The target was a HEPN domain-containing protein from Leptospirillum, or possibly a single domain of it. The site was a largely helical surface with adjoining loops, rich in aromatic side chains, and the binder was a nanobody of 121 residues. Nothing was measured: the structures were modelled, and every effect came from comparing predicted interfaces.

Target sequence: MPNSTDHLRYAEKHESFSNYLITQNIYLGWAITGLFYAAIHYIEAFLATVNIHSSQHRTRDSIIAENENLREVFLDFQELKNDSTQARYYGSEFTSDIVQERLENLQSLKSHILSLTK

Starting nanobody: QVQLVESGGGLVQAGGSLRLSCAASGYTDSIFFMGWFRQAPGKEREGVAAMILIEDSPLYADSVKGRFTISRDKGKNTVYLQMDSLKPEDTATYYCAAILIDEAGGFNDQWGQGTQVTVSS

Modelled complex:
């Protein structure tokens, strides 16, 4: 299983990918999907430090909502998840303004997670 | 260095199918993303379908959802684009591209030579 350091590295790779696409102002649904995967890996980096794992029986959404250290970022995570789902499955167009809002969601979530890992 | 080689393009009637292949060689451990882009004459290049490799997660342009399927060969650094229900508006040069993140965290892309897909009426 990936450890906390592995997850942080993956999160940074997804973030770099999305930032590149945002800079080019094209493929914005793909950029949003990268932001969502970065958020997942930031969350999983924290969960690895406390040996918590998501599964079919206990979803990541429920873990975030219930954990006292993570519930603060639940809305940020949900907005990223919802737009990523729209980008991947439902044909939504995304403006640069929407992408900027999702980038702010990721930065807020990232900042919170990093504060938890000292 | 990563090299990308596309194959599988050609001429096909509307409603038909083609399968594109993109093989990556060289230092492939740095590849984060592989995907397909296309460009028709007089138009800007557009993303078609892609895969974030560590997630094994497909991405699709709206215009191809339900008709095109991206997949990969886990044992080889190869991605495939299965194109079904082809339409004349799918006519374009199709490029494979990879996004790499190098040892210093630097961000690079690599592009194939392109393969022509022509869909006749």
């Amino acid at each position: 299983m990936p450890n906390s350091t592995d997850h942080l590295r993956y999160a940074e790779k997804h973030e770099s990918f999305s930032n590149y696409l945002i800079t080019q102002n094209i493929y914005l649904g793909w950029a949003i999907t990268g932001l969502f995967y970065a958020a997942i890996h930031y969350i999983e980096a924290f969960l690895a430090t406390v040996n918590i794992h998501s599964s079919q029986h206990r979803t990541r959404d429920s873990i975030i909502a219930e954990n006292e250290n993570l519930r603060e970022v639940f809305l940020d995570f949900q907005e990223l998840k919802n737009d990523s789902t729209q980008a991947r499955y439902y044909g939504s167009e995304f403006t640069s303004d929407i992408v900027q809002e999702r980038l702010e969601n990721l930065q807020s979530l990232k900042s919170h997670i990093l504060s938890l890992t000292k | 260095q990563v090299q990308l080689v596309e194959s599988g393009g050609g001429l096909v009637q509307a409603g038909g199918s083609l399968r594109l292949s993109c093989a990556a060689s060289g230092y492939t451990d740095s590849i984060f993303f592989m995907g397909w882009f296309r460009q028709a004459p007089g138009k800007e290049r557009e993303g078609v379908a892609a895969m974030i490799l560590i997630e094994d997660s497909p991405l699709y342009a709206d215009s191809v959802k339900g008709r095109f399927t991206i997949s990969r060969d886990k044992g080889k650094n190869t991605v495939y684009l299965q194109m079904d229900s082809l339409k004349p508006e799918d006519t374009a040069t199709y490029y494979c591209a990879a996004i790499l993140i190098d040892e210093a965290g630097g961000f690079n892309d690599q592009w194939g030579q392109g393969t022509q897909v022509t869909v006749s009426s």

Residues are numbered sequentially along each chain, not by an antibody scheme. In the starting model, CDR1 lay against the target's Lys13, His14, Phe17 and Trp30. CDR2 extended from the target's Tyr10 and His14 to Trp30, Tyr37 and His41, while CDR3 covered its helix from Lys13 to Tyr20. Framework residues reached the target's Tyr27, Trp30, Ala87 and Gly91. Each trial mutated the incumbent, the best design up to that point, and was compared with it.

The first trial, F107V in CDR3, was predicted to improve binding greatly. Phe107 had rested on the target's Ser16, Phe17 and Tyr20. Valine kept Ser16 and Tyr20 but released Phe17, while the binder's Ile52 gained contact with Phe17 and its Ile101 with Ser16. A smaller hydrophobic group may have let its neighbours settle closer to the helix. This design became the incumbent.

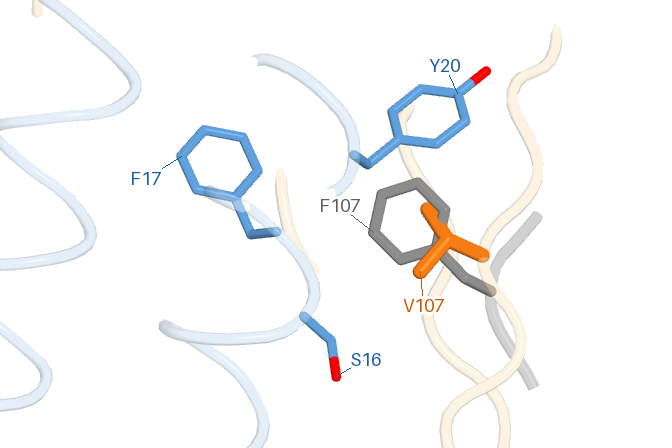
F107V beside the target's Ser16, Phe17 and Tyr20, with the old side chain in gray, the new one in orange and target residues in blue. Dashes in these pictures mark polar contacts in a single prediction; the text goes by what most predictions agree on, which may be fewer bonds.

I99Y, also in CDR3, underperformed in silico and was discarded. Tyrosine touched the target's Phe17 and Tyr20 as isoleucine had, but the binder's Ile52 and Ile101 lost Phe17, and its Asp109 lost a hydrogen bond to Tyr20. The larger ring probably crowded these neighbours.

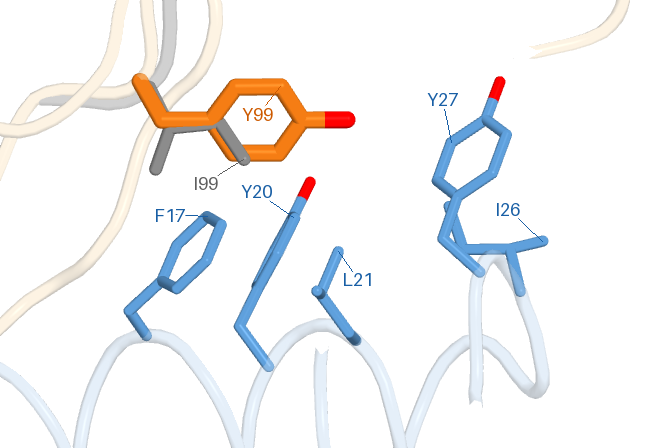
I99Y with the target's Phe17, Tyr20, Leu21, Ile26 and Tyr27.

With E55P in CDR2, the nanobody was predicted to bind far worse. Glu55 had hydrogen-bonded to the target's His14 and His41 and leaned on Tyr37. Proline, whose side chain cannot form such bonds, only grazed His41, and the binder's Ser57 lost its hydrogen bond to Tyr37. A new salt bridge from the binder's Glu103 to the target's Lys13 did not compensate, and glutamate stayed.

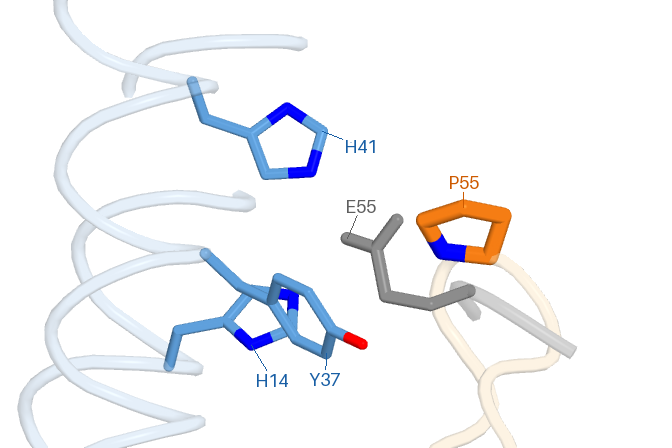
E55P with the target's His14, Tyr37 and His41.

The CDR3 pair G105R/D109Y was predicted to be severely damaging and was dropped. Gly105 had only brushed the target's Ser16, and arginine found no stable partner. Tyr109 lay against the target's Tyr20 without the hydrogen bond that aspartate had made. The binder's Ile52 and Val107 also lost the target's Tyr37 and Ser16, respectively. The two mutations' effects could not be separated.

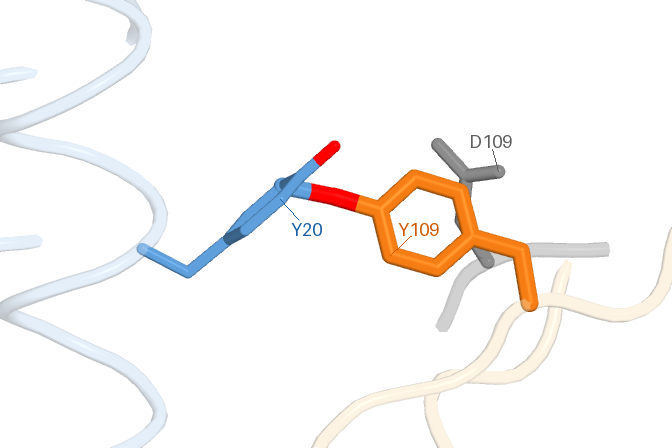
D109Y beside the target's Tyr20.

F33M in CDR1 was predicted to be tolerated, with no clear gain, so the incumbent stood. Phe33 had spanned the target's Phe17 and Trp30, whereas methionine reached only Phe17. A flexible nonpolar chain could apparently stand in for the ring.

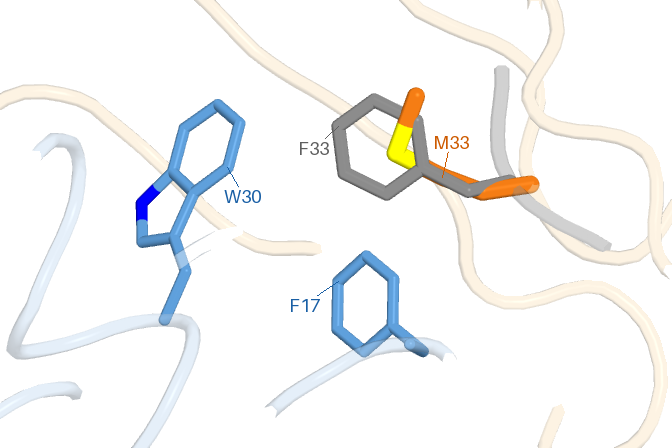
F33M with the target's Phe17 and Trp30.

Combining mutations in CDR1 and CDR2, F32H/E55D was predicted to impair binding heavily and was rejected. Phe32 had covered the target's Lys13, His14 and Phe17, and Glu55 had bonded to its His14 and His41. The mutant could not be placed on the target with confidence, so its contacts offered no explanation and neither mutation could be singled out.

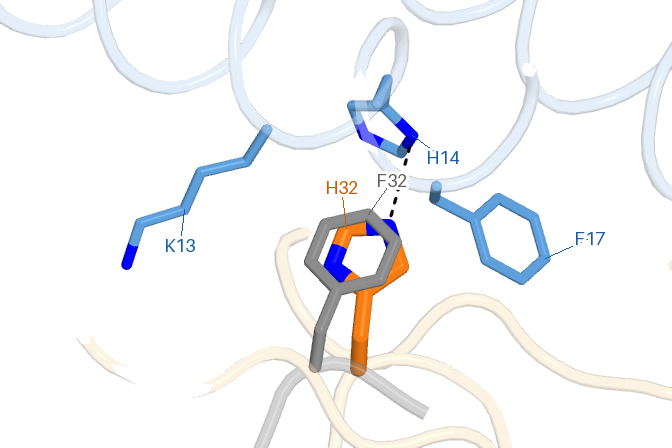
F32H with the target's Lys13, His14 and Phe17.

F32L underperformed by a wide margin in silico. Leucine still met the target's Lys13 and Phe17 but no longer His14. Hydrophobicity alone thus seemed insufficient at this position, where a broad, flat ring could cover the whole patch. Phe32 was kept.

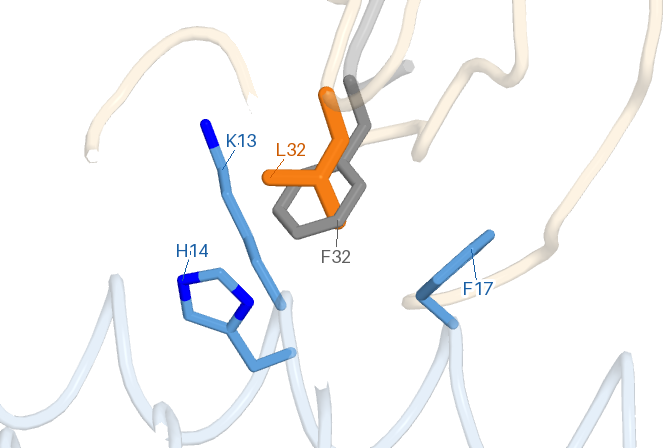
F32L with the target's Lys13, His14 and Phe17.

S30D/S57V was predicted to be advantageous and became the incumbent. Position 30, in CDR1, made no lasting contact before or after. In CDR2, Val57 gave up serine's hydrogen bond to the target's Tyr37 but packed against that ring and Arg88. The binder's Glu103 also formed salt bridges with the target's Arg9 and Lys13, while its Ile52 left Tyr37. Nonpolar packing by valine was a plausible cause, although this trial did not isolate it.

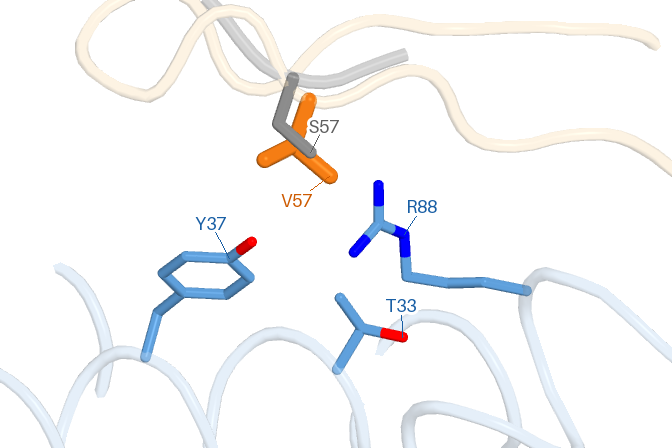
S57V with the target's Thr33, Tyr37 and Arg88.

E55D, now made alone, was predicted to improve binding and was carried forward. Aspartate preserved the hydrogen bonds to the target's His14 and His41 and the contact with Tyr37, while its packing shifted from His14 to His41. The shorter, less flexible chain may have presented the same carboxylate with a better fit. This cast suspicion on F32H in the earlier pair, though the background had since changed.

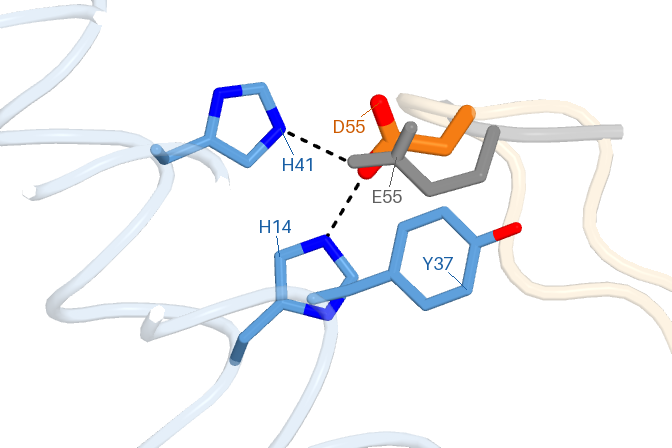
E55D with the target's His14, Tyr37 and His41.

V57D was predicted to bind much worse and was not adopted. Aspartate added a hydrogen bond to the target's Tyr37, against which valine had simply packed. However, the binder's Asp55 lost Tyr37, its Ile52 shifted from the target's Phe17 to Tyr37, and its Gly47 backbone lost a hydrogen bond to the target's Tyr27. A polar bond appeared to be a poor exchange for valine's nonpolar surface.

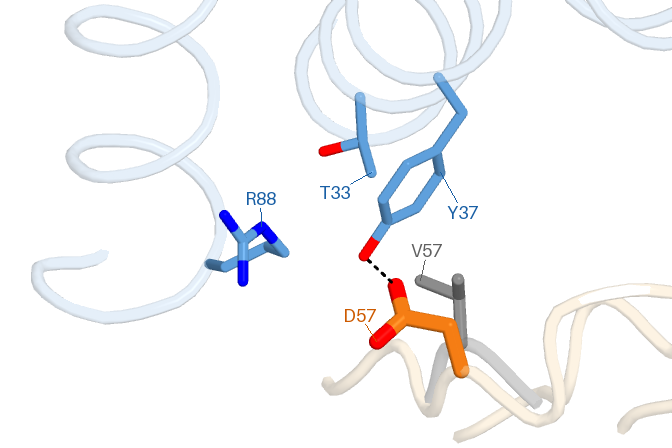
V57D with the target's Thr33, Tyr37 and Arg88.

For L59W in CDR2, the prediction was a large impairment of binding. Leu59 had fitted against the target's Trp30 and Thr33, while tryptophan met only Trp30. Hydrogen bonds from the framework's Gly47, Tyr60 and Lys65 to the target's Tyr27, Trp30 and Ala87, respectively, disappeared. The bulky indole probably pushed the framework away, and leucine was retained.

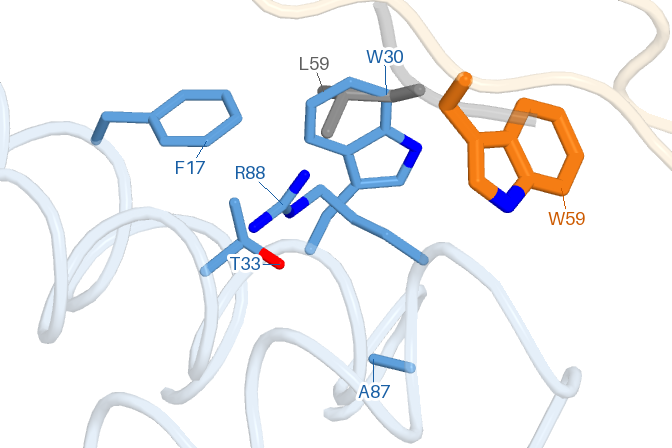
L59W with the target's Phe17, Trp30, Thr33, Ala87 and Arg88.

V57G was predicted to be strongly damaging and was set aside. Lacking a side chain, glycine scarcely reached the target's Tyr37. The binder's Asp55 again lost that ring, Gly47 lost its bond to the target's Tyr27, and Glu103 lost its salt bridge to the target's Arg9. Since no charge had been introduced, the missing valine itself seemed to matter.

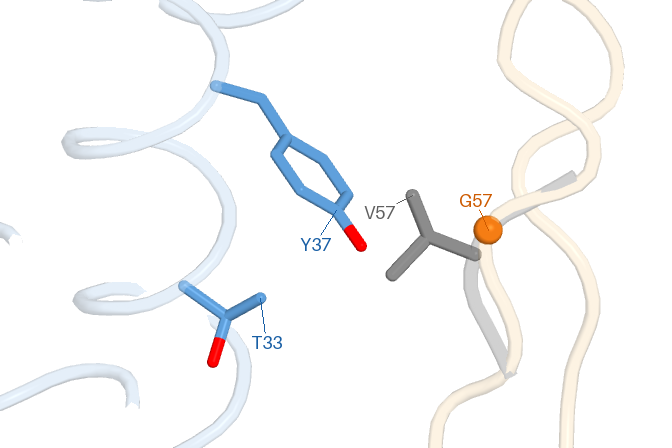
V57G with the target's Thr33 and Tyr37.

The reversion V57S fell far behind the incumbent in silico. Serine touched the target's Tyr37 without regaining its original hydrogen bond. The binder's Asp55 lost Tyr37 once more, and the backbone bonds from its Gly47 and Tyr60 were broken. With Asp30 still present, this isolated the predicted value of Val57, which was kept. All the replacements suggested that its branched, nonpolar side chain helped seat both CDR2 and the framework.

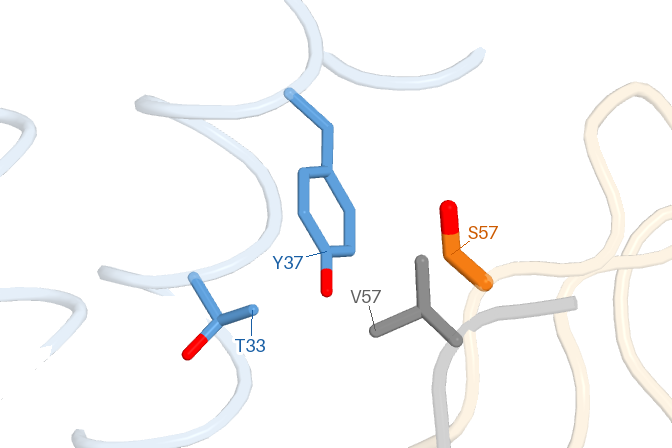
V57S with the target's Thr33 and Tyr37.

F32Y/I54L was predicted to leave binding essentially unchanged and was not carried forward. Tyr32 kept phenylalanine's contacts with the target's Lys13, His14 and Phe17 and added a hydrogen bond to His14. In CDR2, Leu54 retained isoleucine's contact with the target's Tyr10 and also reached His14, which the binder's Ile52 lost. The result was consistent with a preference for a six-membered aromatic ring at position 32, although opposing effects could have cancelled.

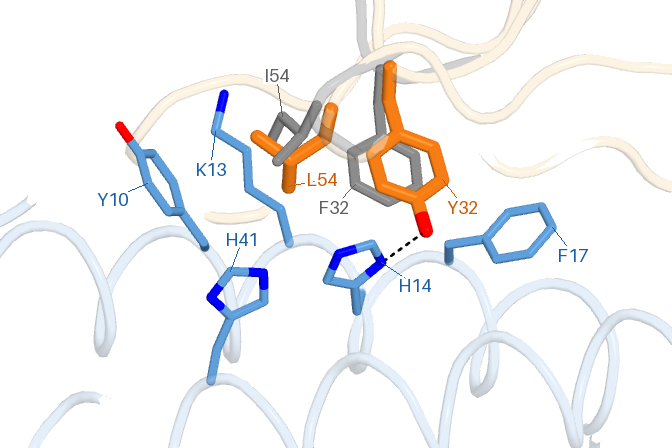
F32Y/I54L with the target's Tyr10, Lys13, His14, Phe17 and His41.

V107I performed on a par with the incumbent in silico, and valine stayed. In the incumbent, Val107 now touched only the target's Tyr20, whereas isoleucine also reached Ser16. The position seemed to accommodate either branched aliphatic residue, both being smaller than the original phenylalanine.

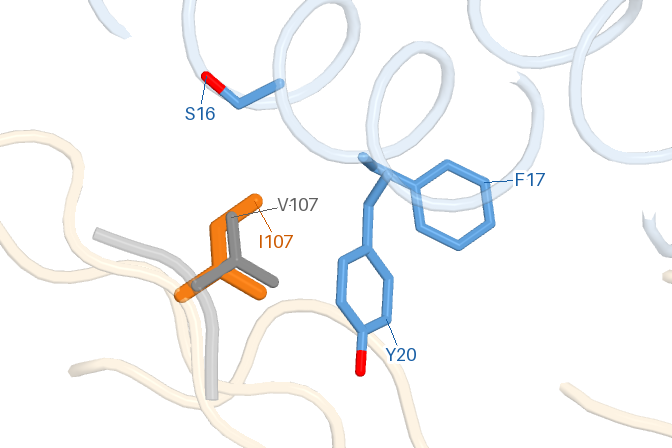
V107I with the target's Ser16, Phe17 and Tyr20.

F33Y was predicted to impair binding sharply and was rejected. Tyrosine lay against the target's Phe17 and Trp30 just as phenylalanine had, so the contacts did not explain the loss. Given that methionine had been tolerated, one possibility was the cost of burying a hydroxyl without a partner in a nonpolar space.

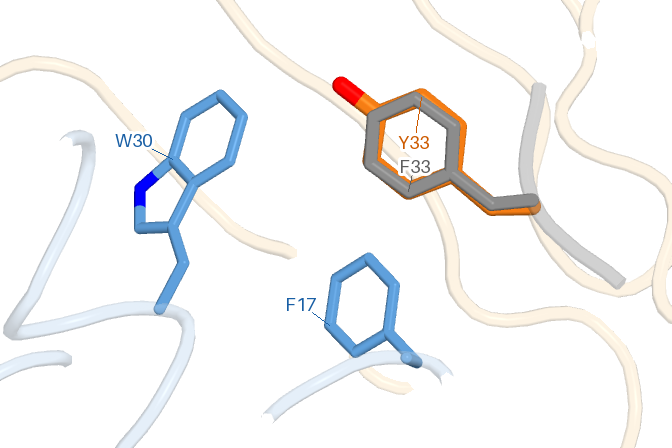
F33Y with the target's Phe17 and Trp30.

G105S/V107I was predicted to be neutral, leaving the incumbent in place. Ser105 made no stable contact where glycine had skimmed the target's Ser16, and Ile107 rested on Tyr20 as valine had. The binder's Ile101 lost its backbone hydrogen bond to the target's Lys13, and its Glu103 lost the salt bridges to Arg9 and Lys13. These polar links therefore seemed to contribute little.

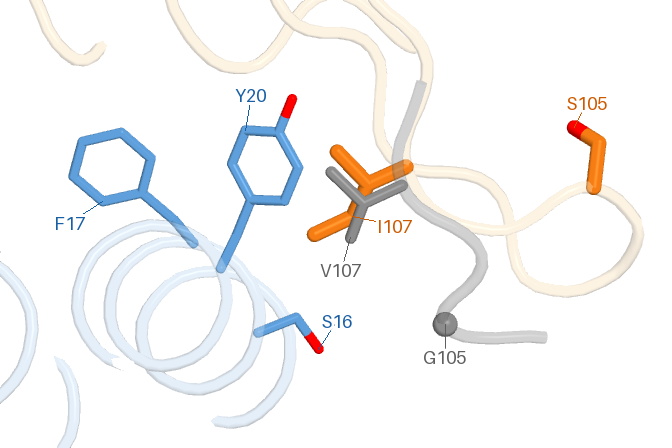
G105S/V107I with the target's Ser16, Phe17 and Tyr20.

I101V in CDR3 was predicted to bind about as well as the incumbent and did not replace it. Valine kept the backbone hydrogen bond and packing with the target's Lys13 but lost isoleucine's reach to Ser16 and Phe17. That extra reach appeared dispensable, perhaps because other binder residues already covered Phe17.

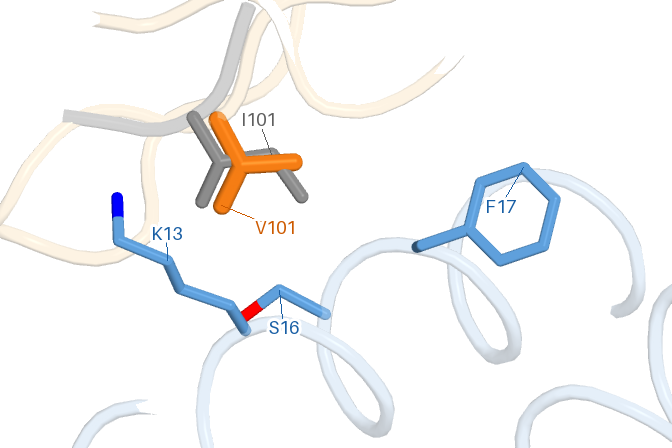
I101V with the target's Lys13, Ser16 and Phe17.

The best design overall carried S30D/E55D/S57V/F107V. It was predicted to bind far better than the starting nanobody, and its interface was modelled with confidence.

Final nanobody: QVQLVESGGGLVQAGGSLRLSCAASGYTDDIFFMGWFRQAPGKEREGVAAMILIDDVPLYADSVKGRFTISRDKGKNTVYLQMDSLKPEDTATYYCAAILIDEAGGVNDQWGQGTQVTVSS

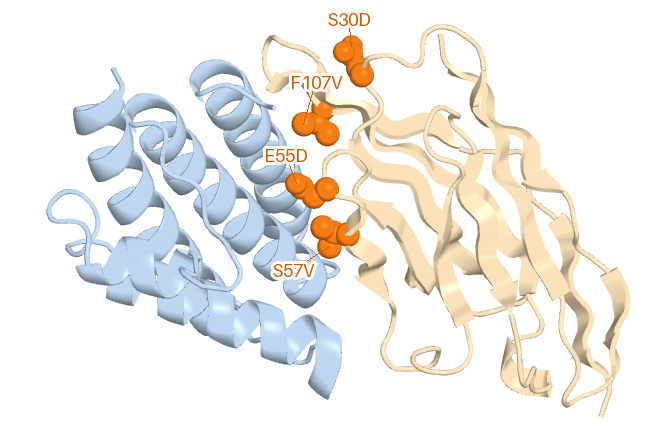
The whole final complex, with the target in pale blue, the binder in pale orange and the side chains that differ from the start as orange spheres.

Taken together, the predictions favored closely fitted nonpolar side chains on the target's aromatic surface, with an acidic anchor at its histidines. The best anchor was Asp55, bonded to the target's His14 and His41, with Val57 beside it on Tyr37. The patch formed by the target's Lys13, His14 and Phe17 suited phenylalanine, and possibly tyrosine, at binder position 32, while its Phe17 and Trp30 suited phenylalanine or methionine at 33. Aliphatic residues were preferred elsewhere on the binder: leucine at 59 against the target's Trp30 and Thr33, isoleucine at 99 against Phe17 and Tyr20, and valine or isoleucine at 107 against Tyr20. The bond from the binder's Asp109 to Tyr20 may also be worth preserving, whereas position 101 accepted a smaller residue.

The predictions disfavored large aromatics at binder positions 59, 99 and 107, tyrosine at 33, leucine at 32, proline at 55, and aspartate, serine or glycine at 57. Added hydrogen bonds and salt bridges were an unreliable guide to predicted binding, which appeared to depend more on side chains that fitted their space without unseating their neighbours.